# Fitting a helical minibinder to a PRC-barrel domain

How can a bundle of helices grip a surface where greasy side chains lie among charges and exposed backbone? Covering the hydrophobic parts pays, but any polar group stripped of water along the way needs a new partner. That is the problem posed by our target, an archaeal PRC-barrel domain-containing protein.

Here is the target: MVKFIIGRQLVGKKVVTNDGFDVGRFIDADISPITGKINAFIVEPNMDSNIANKLKIDSGQIKIPYNAVQAVNDYIVIDRKSM

And here is our 74-residue starting minibinder: SERTKVLQSEPAGLSDEDRLDLFRVMYFLAHNVKYYSFEELRERVREEIAGMSPRLREIIEATVDAFFAHEAAQ

Predicted complex (target, then binder):
């Protein structure tokens, strides 16, 4: 059984690609109140990151589709190809 | 727009910490729903949220109900 995420604060958790490049920091998750599904992670981009600069930034935030998220532990790991 | 939403402030909503607690529960469900019964998963969720405020528990339970209803319709 996949365990509950450790109850430490997720806000500000580092978001990296699966090959280790910094993207930014977690702000929030977009969860549908109708279906209870996680649609996306909302990330504050690290503007010094080449990877973050290649992504669509809307109002200072990047929306990472949930299917790109590979792991949530000490870091949030996202698949670069699914971004 | 963003300014309109701020001026109309949402009803008593979730703090950032409470939103993270909701996320932790929905993440757990999303990753276990194919392998365990709804009854077992609901019991595990209730154990995890037992120390949370009554209001947060109510919101989580409603979101969990929506999740299982949607899964059953698939």
């Amino acid at each position: 059984m996949v365990k509950f995420i450790i109850g430490r604060q997720l806000v500000g958790k580092k978001v990296v690609t699966n090959d280790g490049f910094d993207v930014g920091r977690f702000i929030d998750a977009d969860i549908s109140p109708i279906t209870g599904k996680i649609n996306a992670f909302i990330v504050e981009p690290n503007m010094d990151s080449n990877i973050a600069n290649k992504l669509k930034i809307d109002s200072g935030q990047i929306k990472i589709p949930y299917n790109a998220v590979q792991a949530v532990n000490d870091y949030i790991v996202i698949d670069r190809k699914s971004m | 727009s963003e300014r309109t939403k701020v001026l109309q402030s949402e009803p008593a909503g979730l703090s950032d910490e409470d939103r993270l607690d909701l996320f932790r529960v929905m993440y757990f469900l999303a990753h276990n729903v194919k392998y365990y019964s709804f009854e077992e998963l609901r019991e595990r969720v209730r154990e995890e949220i037992a120390g949370m405020s009554p209001r947060l528990r109510e919101i989580i339970e409603a979101t969990v109900d929506a999740f299982f209803a949607h899964e059953a319709a698939q």

Every structure and binding outcome we discuss is computed, not measured. Each design is made from, and compared with, the best so far, which we call the incumbent.

## 1. Y27P

With Y27P, the design is expected to be a far weaker binder. The original tyrosine, in helix 2, rests against target I5, I38, Y66 and V72, whereas the proline variant cannot be placed reliably. Proline removes the ring and a backbone hydrogen-bond donor, so both packing and helix probably suffer.

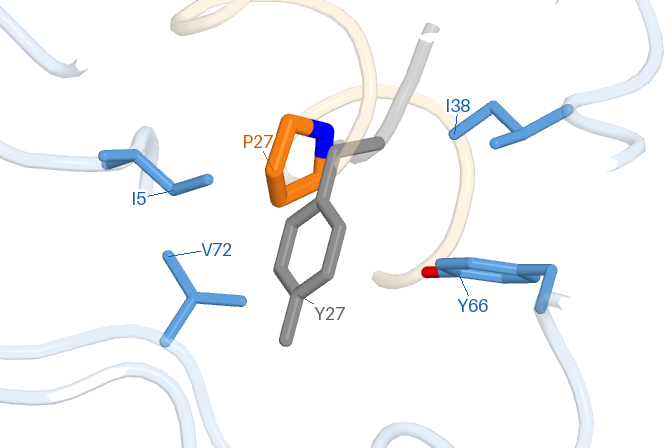
Y27P laid onto the earlier pose, with the old side chain gray, the new one orange, and target I5, I38, Y66 and V72 blue. Each close-up shows one of several predicted models, with close polar atoms joined by dashes; some don't hold up in repeat predictions, and the text doesn't count them.

## 2. N32M/Y36W

We expect a much weaker binder from N32M/Y36W. In the incumbent, N32 of helix 2 and loop residue Y36 hydrogen-bond to the backbone of target V2 and M1, respectively. The variant has no trustworthy docked structure, and we cannot apportion blame between the edits.

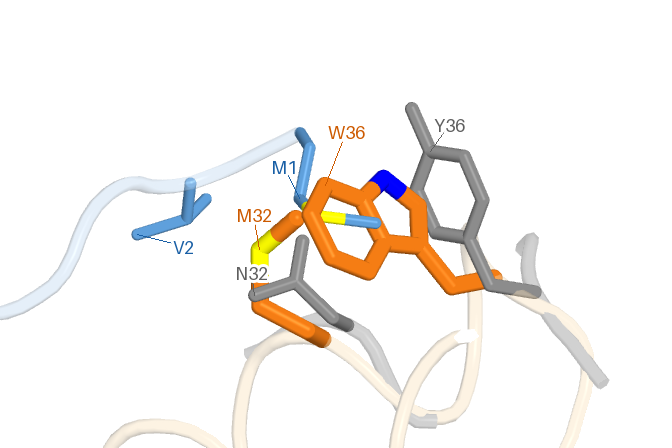
N32M/Y36W laid onto the earlier pose beside target M1 and V2.

## 3. Y36V

Y36V alone is expected to make a far weaker binder. Valine cannot reproduce tyrosine's hydrogen bond to target M1, and its branching near the backbone may suit this loop poorly. Without a dependable model of the complex, the cause stays open.

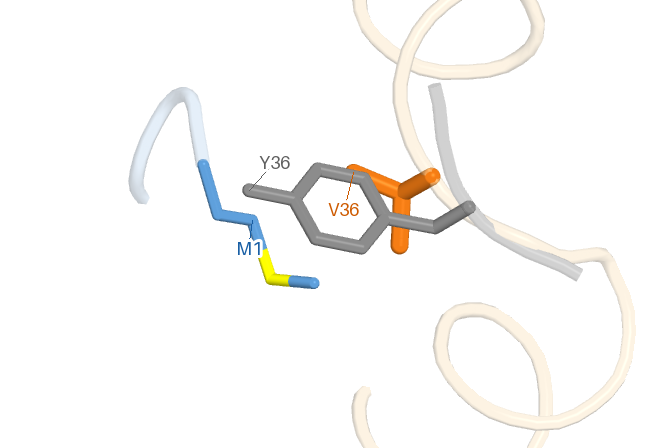
Y36V laid onto the earlier pose beside target M1.

## 4. F28I/E48T

For F28I/E48T, the expectation is a much weaker binder. Binder F28 in helix 2 and E48 in helix 3 both lean on target F4, and F28 also meets target M1. Shorter, branched replacements might cover this patch badly or strain their helices, but the variant's placement is uncertain.

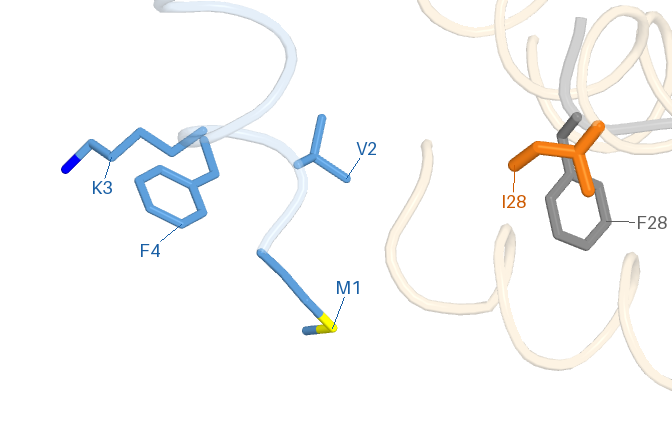
F28I with target M1, V2, K3 and F4.

## 5. D16R/R24D

D16R/R24D is expected to be a stronger binder, and becomes the incumbent. Both edits lie in helix 2. Where D16 has no lasting contact, R16 hydrogen-bonds to the backbone of target I27. Position 24 trades a backbone hydrogen bond at target I5 for one at G7, nestling against I6 and G7. Aspartate plausibly suits an exposed backbone NH, though neither edit can take sole credit.

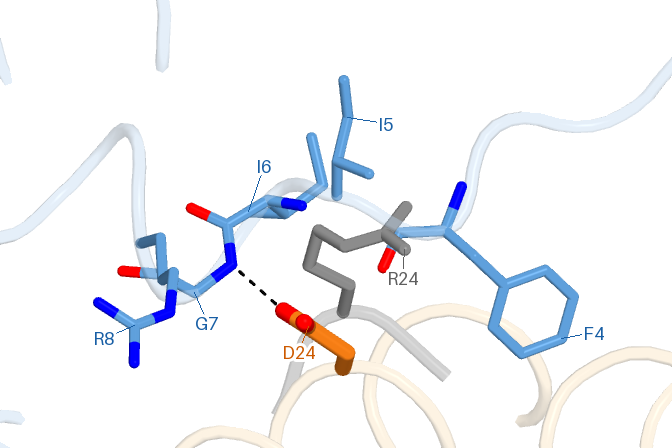
R24D beside target F4, I5, I6, G7 and R8.

## 6. R16K

R16K leaves expected binding about unchanged, so arginine stays. Lysine makes the same hydrogen bond to the backbone of target I27, suggesting that either long, positive donor can serve.

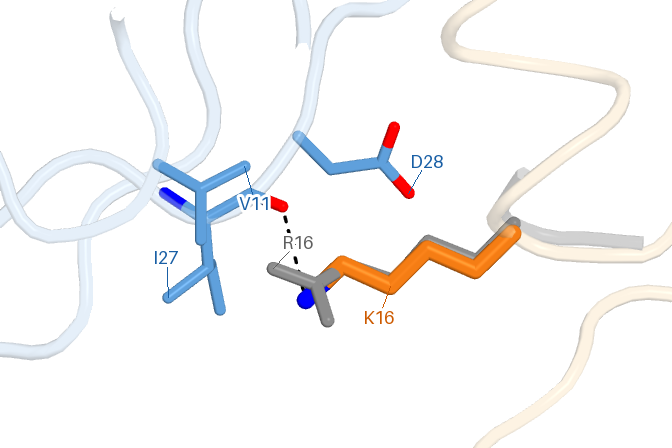
R16K with target V11, I27 and D28.

## 7. F67Q

The F67Q design is expected to be a far weaker binder. From helix 4, phenylalanine lies against target G36, while glutamine touches T35 instead. Glycine leaves its backbone open, and a flat ring probably covers it better than a flexible amide.

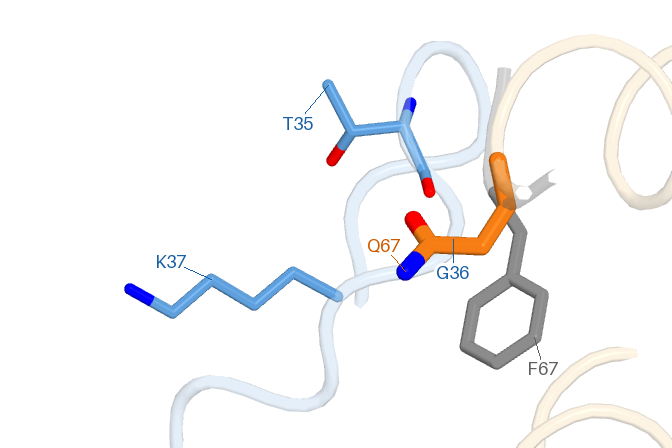
F67Q beside target T35, G36 and K37.

## 8. F67S

F67S gives what we expect to be a much weaker binder. Serine gives up the ring's contact with target G36 and only grazes T35. As with glutamine, binder H31 loses its hydrogen bond to target Y66, so the disturbance seems to spread.

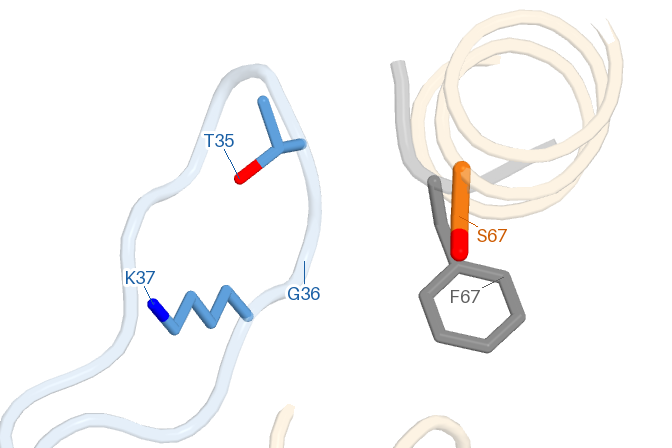
F67S beside target T35, G36 and K37.

## 9. R19M/V45I

A far weaker binder is expected from R19M/V45I. Binder R19 in helix 2 forms a salt bridge with target D28, while V45 in helix 3 merely brushes target F4. The lost charge pair is the natural suspect, but the edits come together and yield no convincing complex.

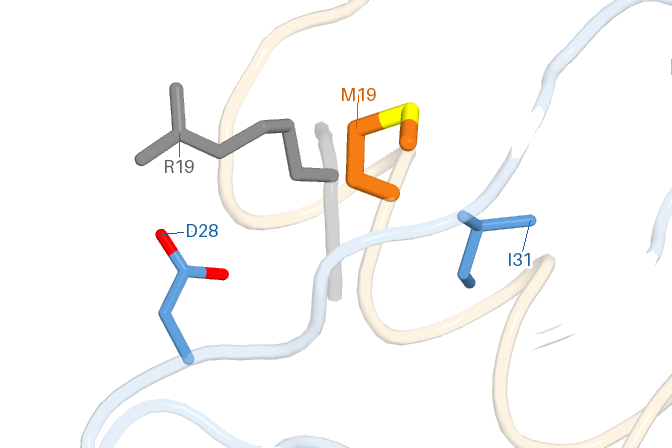
R19M with target D28 and I31.

## 10. R44M

R44M is expected to bind about as well as the incumbent, and is not carried forward. The helix 3 arginine touches target F4 and hydrogen-bonds to the backbone of V2. Methionine keeps no persistent contact, so those interactions appear dispensable.

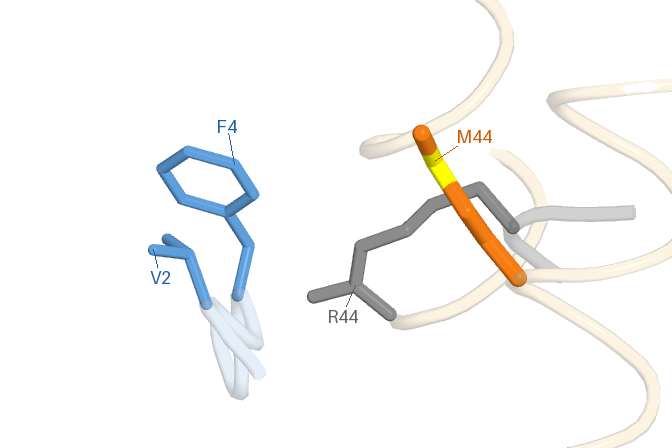
R44M with target V2 and F4.

## 11. P11I

With P11I, we expect a far stronger binder, and have a new incumbent. Proline in helix 1 has no regular partner, but isoleucine settles against target P33. Binder T4 and L7 also reach that target proline, and T4 meets target I34. Replacing proline may both add hydrophobic surface and help the helix lie along this loop.

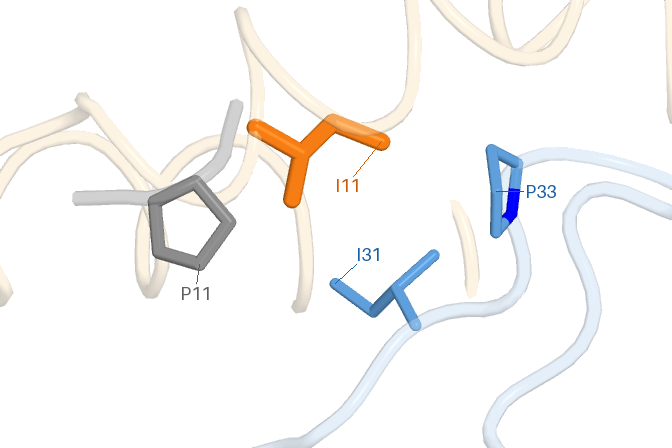
P11I near target I31 and P33, with the old binder laid onto the new pose.

## 12. D24N/H70D

The pair D24N/H70D is expected to produce a much weaker binder. Asparagine keeps the backbone hydrogen bond to target G7 and adds one to I6. In helix 4, D70 forms a salt bridge with target K37, which histidine simply rests against. These contacts look attractive and do not explain the outcome.

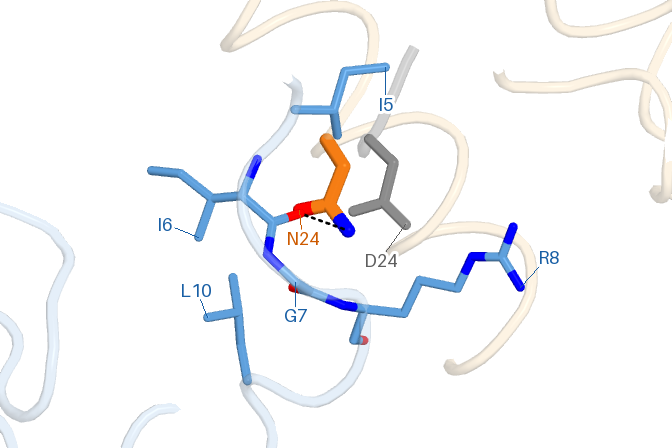
D24N with target I5, I6, G7, R8 and L10.

## 13. L20A/Y36G

L20A/Y36G is expected to be neither appreciably stronger nor weaker, and the incumbent stands. In helix 2, alanine largely gives up leucine's packing against target G7, F26 and D28, while glycine in the loop lets go of target M1. New interactions of binder D18 and D21 with target R8 may compensate. Compare design 3: tyrosine is dispensable here, so valine itself may be the trouble there, although the backgrounds differ.

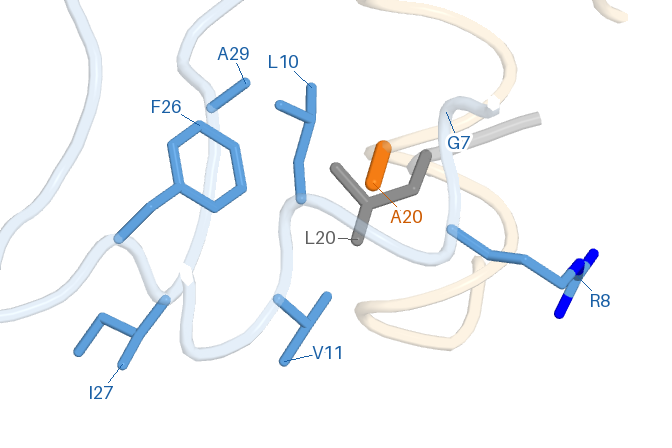
L20A among target G7, R8, L10, V11, F26, I27 and A29.

## 14. R16E

R16E makes for a far weaker expected binder. Arginine lies along target V11 and D28 and bonds to the I27 backbone; glutamate hardly reaches I27. It cannot donate that hydrogen bond and may be repelled by target D28, a reading consistent with the tolerance for lysine.

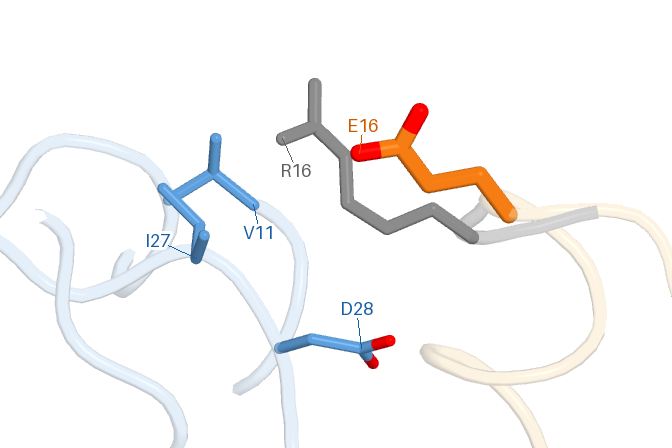
R16E with target V11, I27 and D28.

## 15. F23L

We expect F23L to be a stronger binder, and it takes over as incumbent. This helix 2 position faces target I5, A29, I38 and F41. Leucine retains those contacts but drops G7 and L10, while binder Y27 regains target V72. Perhaps the smaller hydrophobe lets the helix seat more comfortably.

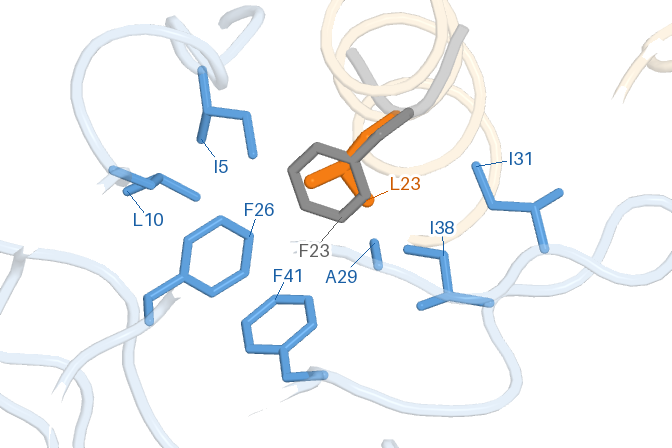
F23L among target I5, L10, F26, A29, I31, I38 and F41.

## 16. Y27F/E48L

Y27F/E48L is expected to be a much weaker binder. Phenylalanine retains tyrosine's contacts with target I5, I38 and V72 and adds F41 and Y66, while L48 loses touch with target F4. The missing hydroxyl or the missing glutamate could matter; this design cannot separate them.

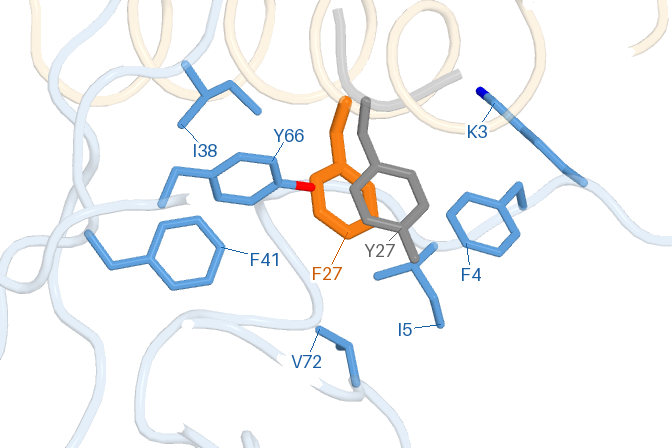
Y27F with target K3, F4, I5, I38, F41, Y66 and V72.

## 17. F67K

From F67K we expect a far weaker binder. The incumbent's ring covers target G36 and K37, and the lysine variant finds no reliable docking position. Repulsion from target K37 may contribute, but ring loss is the feature shared with glutamine and serine.

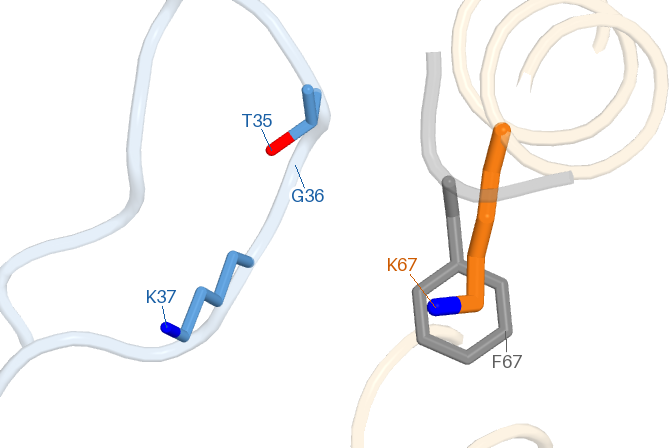
F67K beside target T35, G36 and K37.

## 18. E17M/N32L

With E17M/N32L, the design is expected to be a weaker binder. In helix 2, methionine packs against target R8, which glutamate only skims. Leucine still touches target V2, but forfeits asparagine's backbone hydrogen bond there and its contact with M1. Those losses may outweigh the new packing, though neither edit is tested alone.

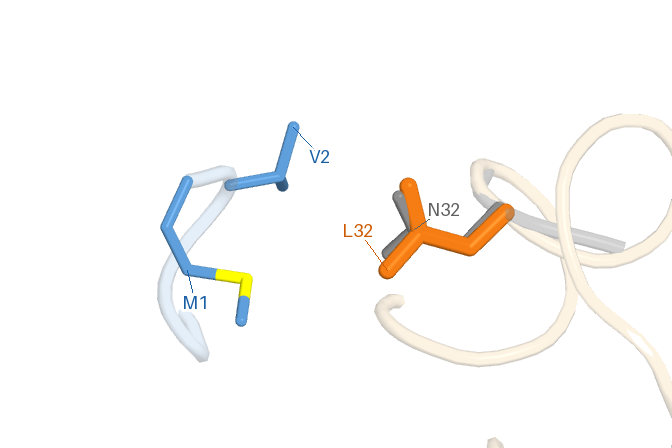
N32L with target M1 and V2.

## What this target wants

The overall best is design 15, which carries P11I/D16R/F23L/R24D and is expected to be a far stronger binder than the start.

Its sequence is: SERTKVLQSEIAGLSREDRLDLLDVMYFLAHNVKYYSFEELRERVREEIAGMSPRLREIIEATVDAFFAHEAAQ

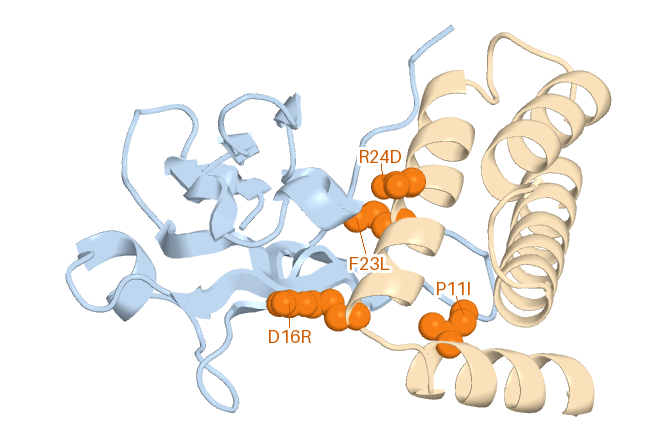
The final complex, with the target pale blue, the binder pale orange, and side chains that differ from the start as orange spheres.

The predictions favor a hydrophobic center on helix 2, with L23 and Y27 against target I5 and I38, and leucine preferred to phenylalanine at 23. They favor covering the target loop from P33 to K37 with isoleucine at binder position 11 and phenylalanine at 67.

Around that packing, they favor a positive donor at 16 for the target I27 backbone. On evidence from paired edits only, they also favor binder R19 opposite target D28, binder D24 and N32 at the target's G7 and V2 backbone, and binder F28 and E48 against target F4.

They argue against proline at binder position 27, glutamate at 16, valine at 36 and polar replacements at 67. Positions 20 and 44 appear more forgiving, so a contact in the model is not enough to show that a side chain is needed.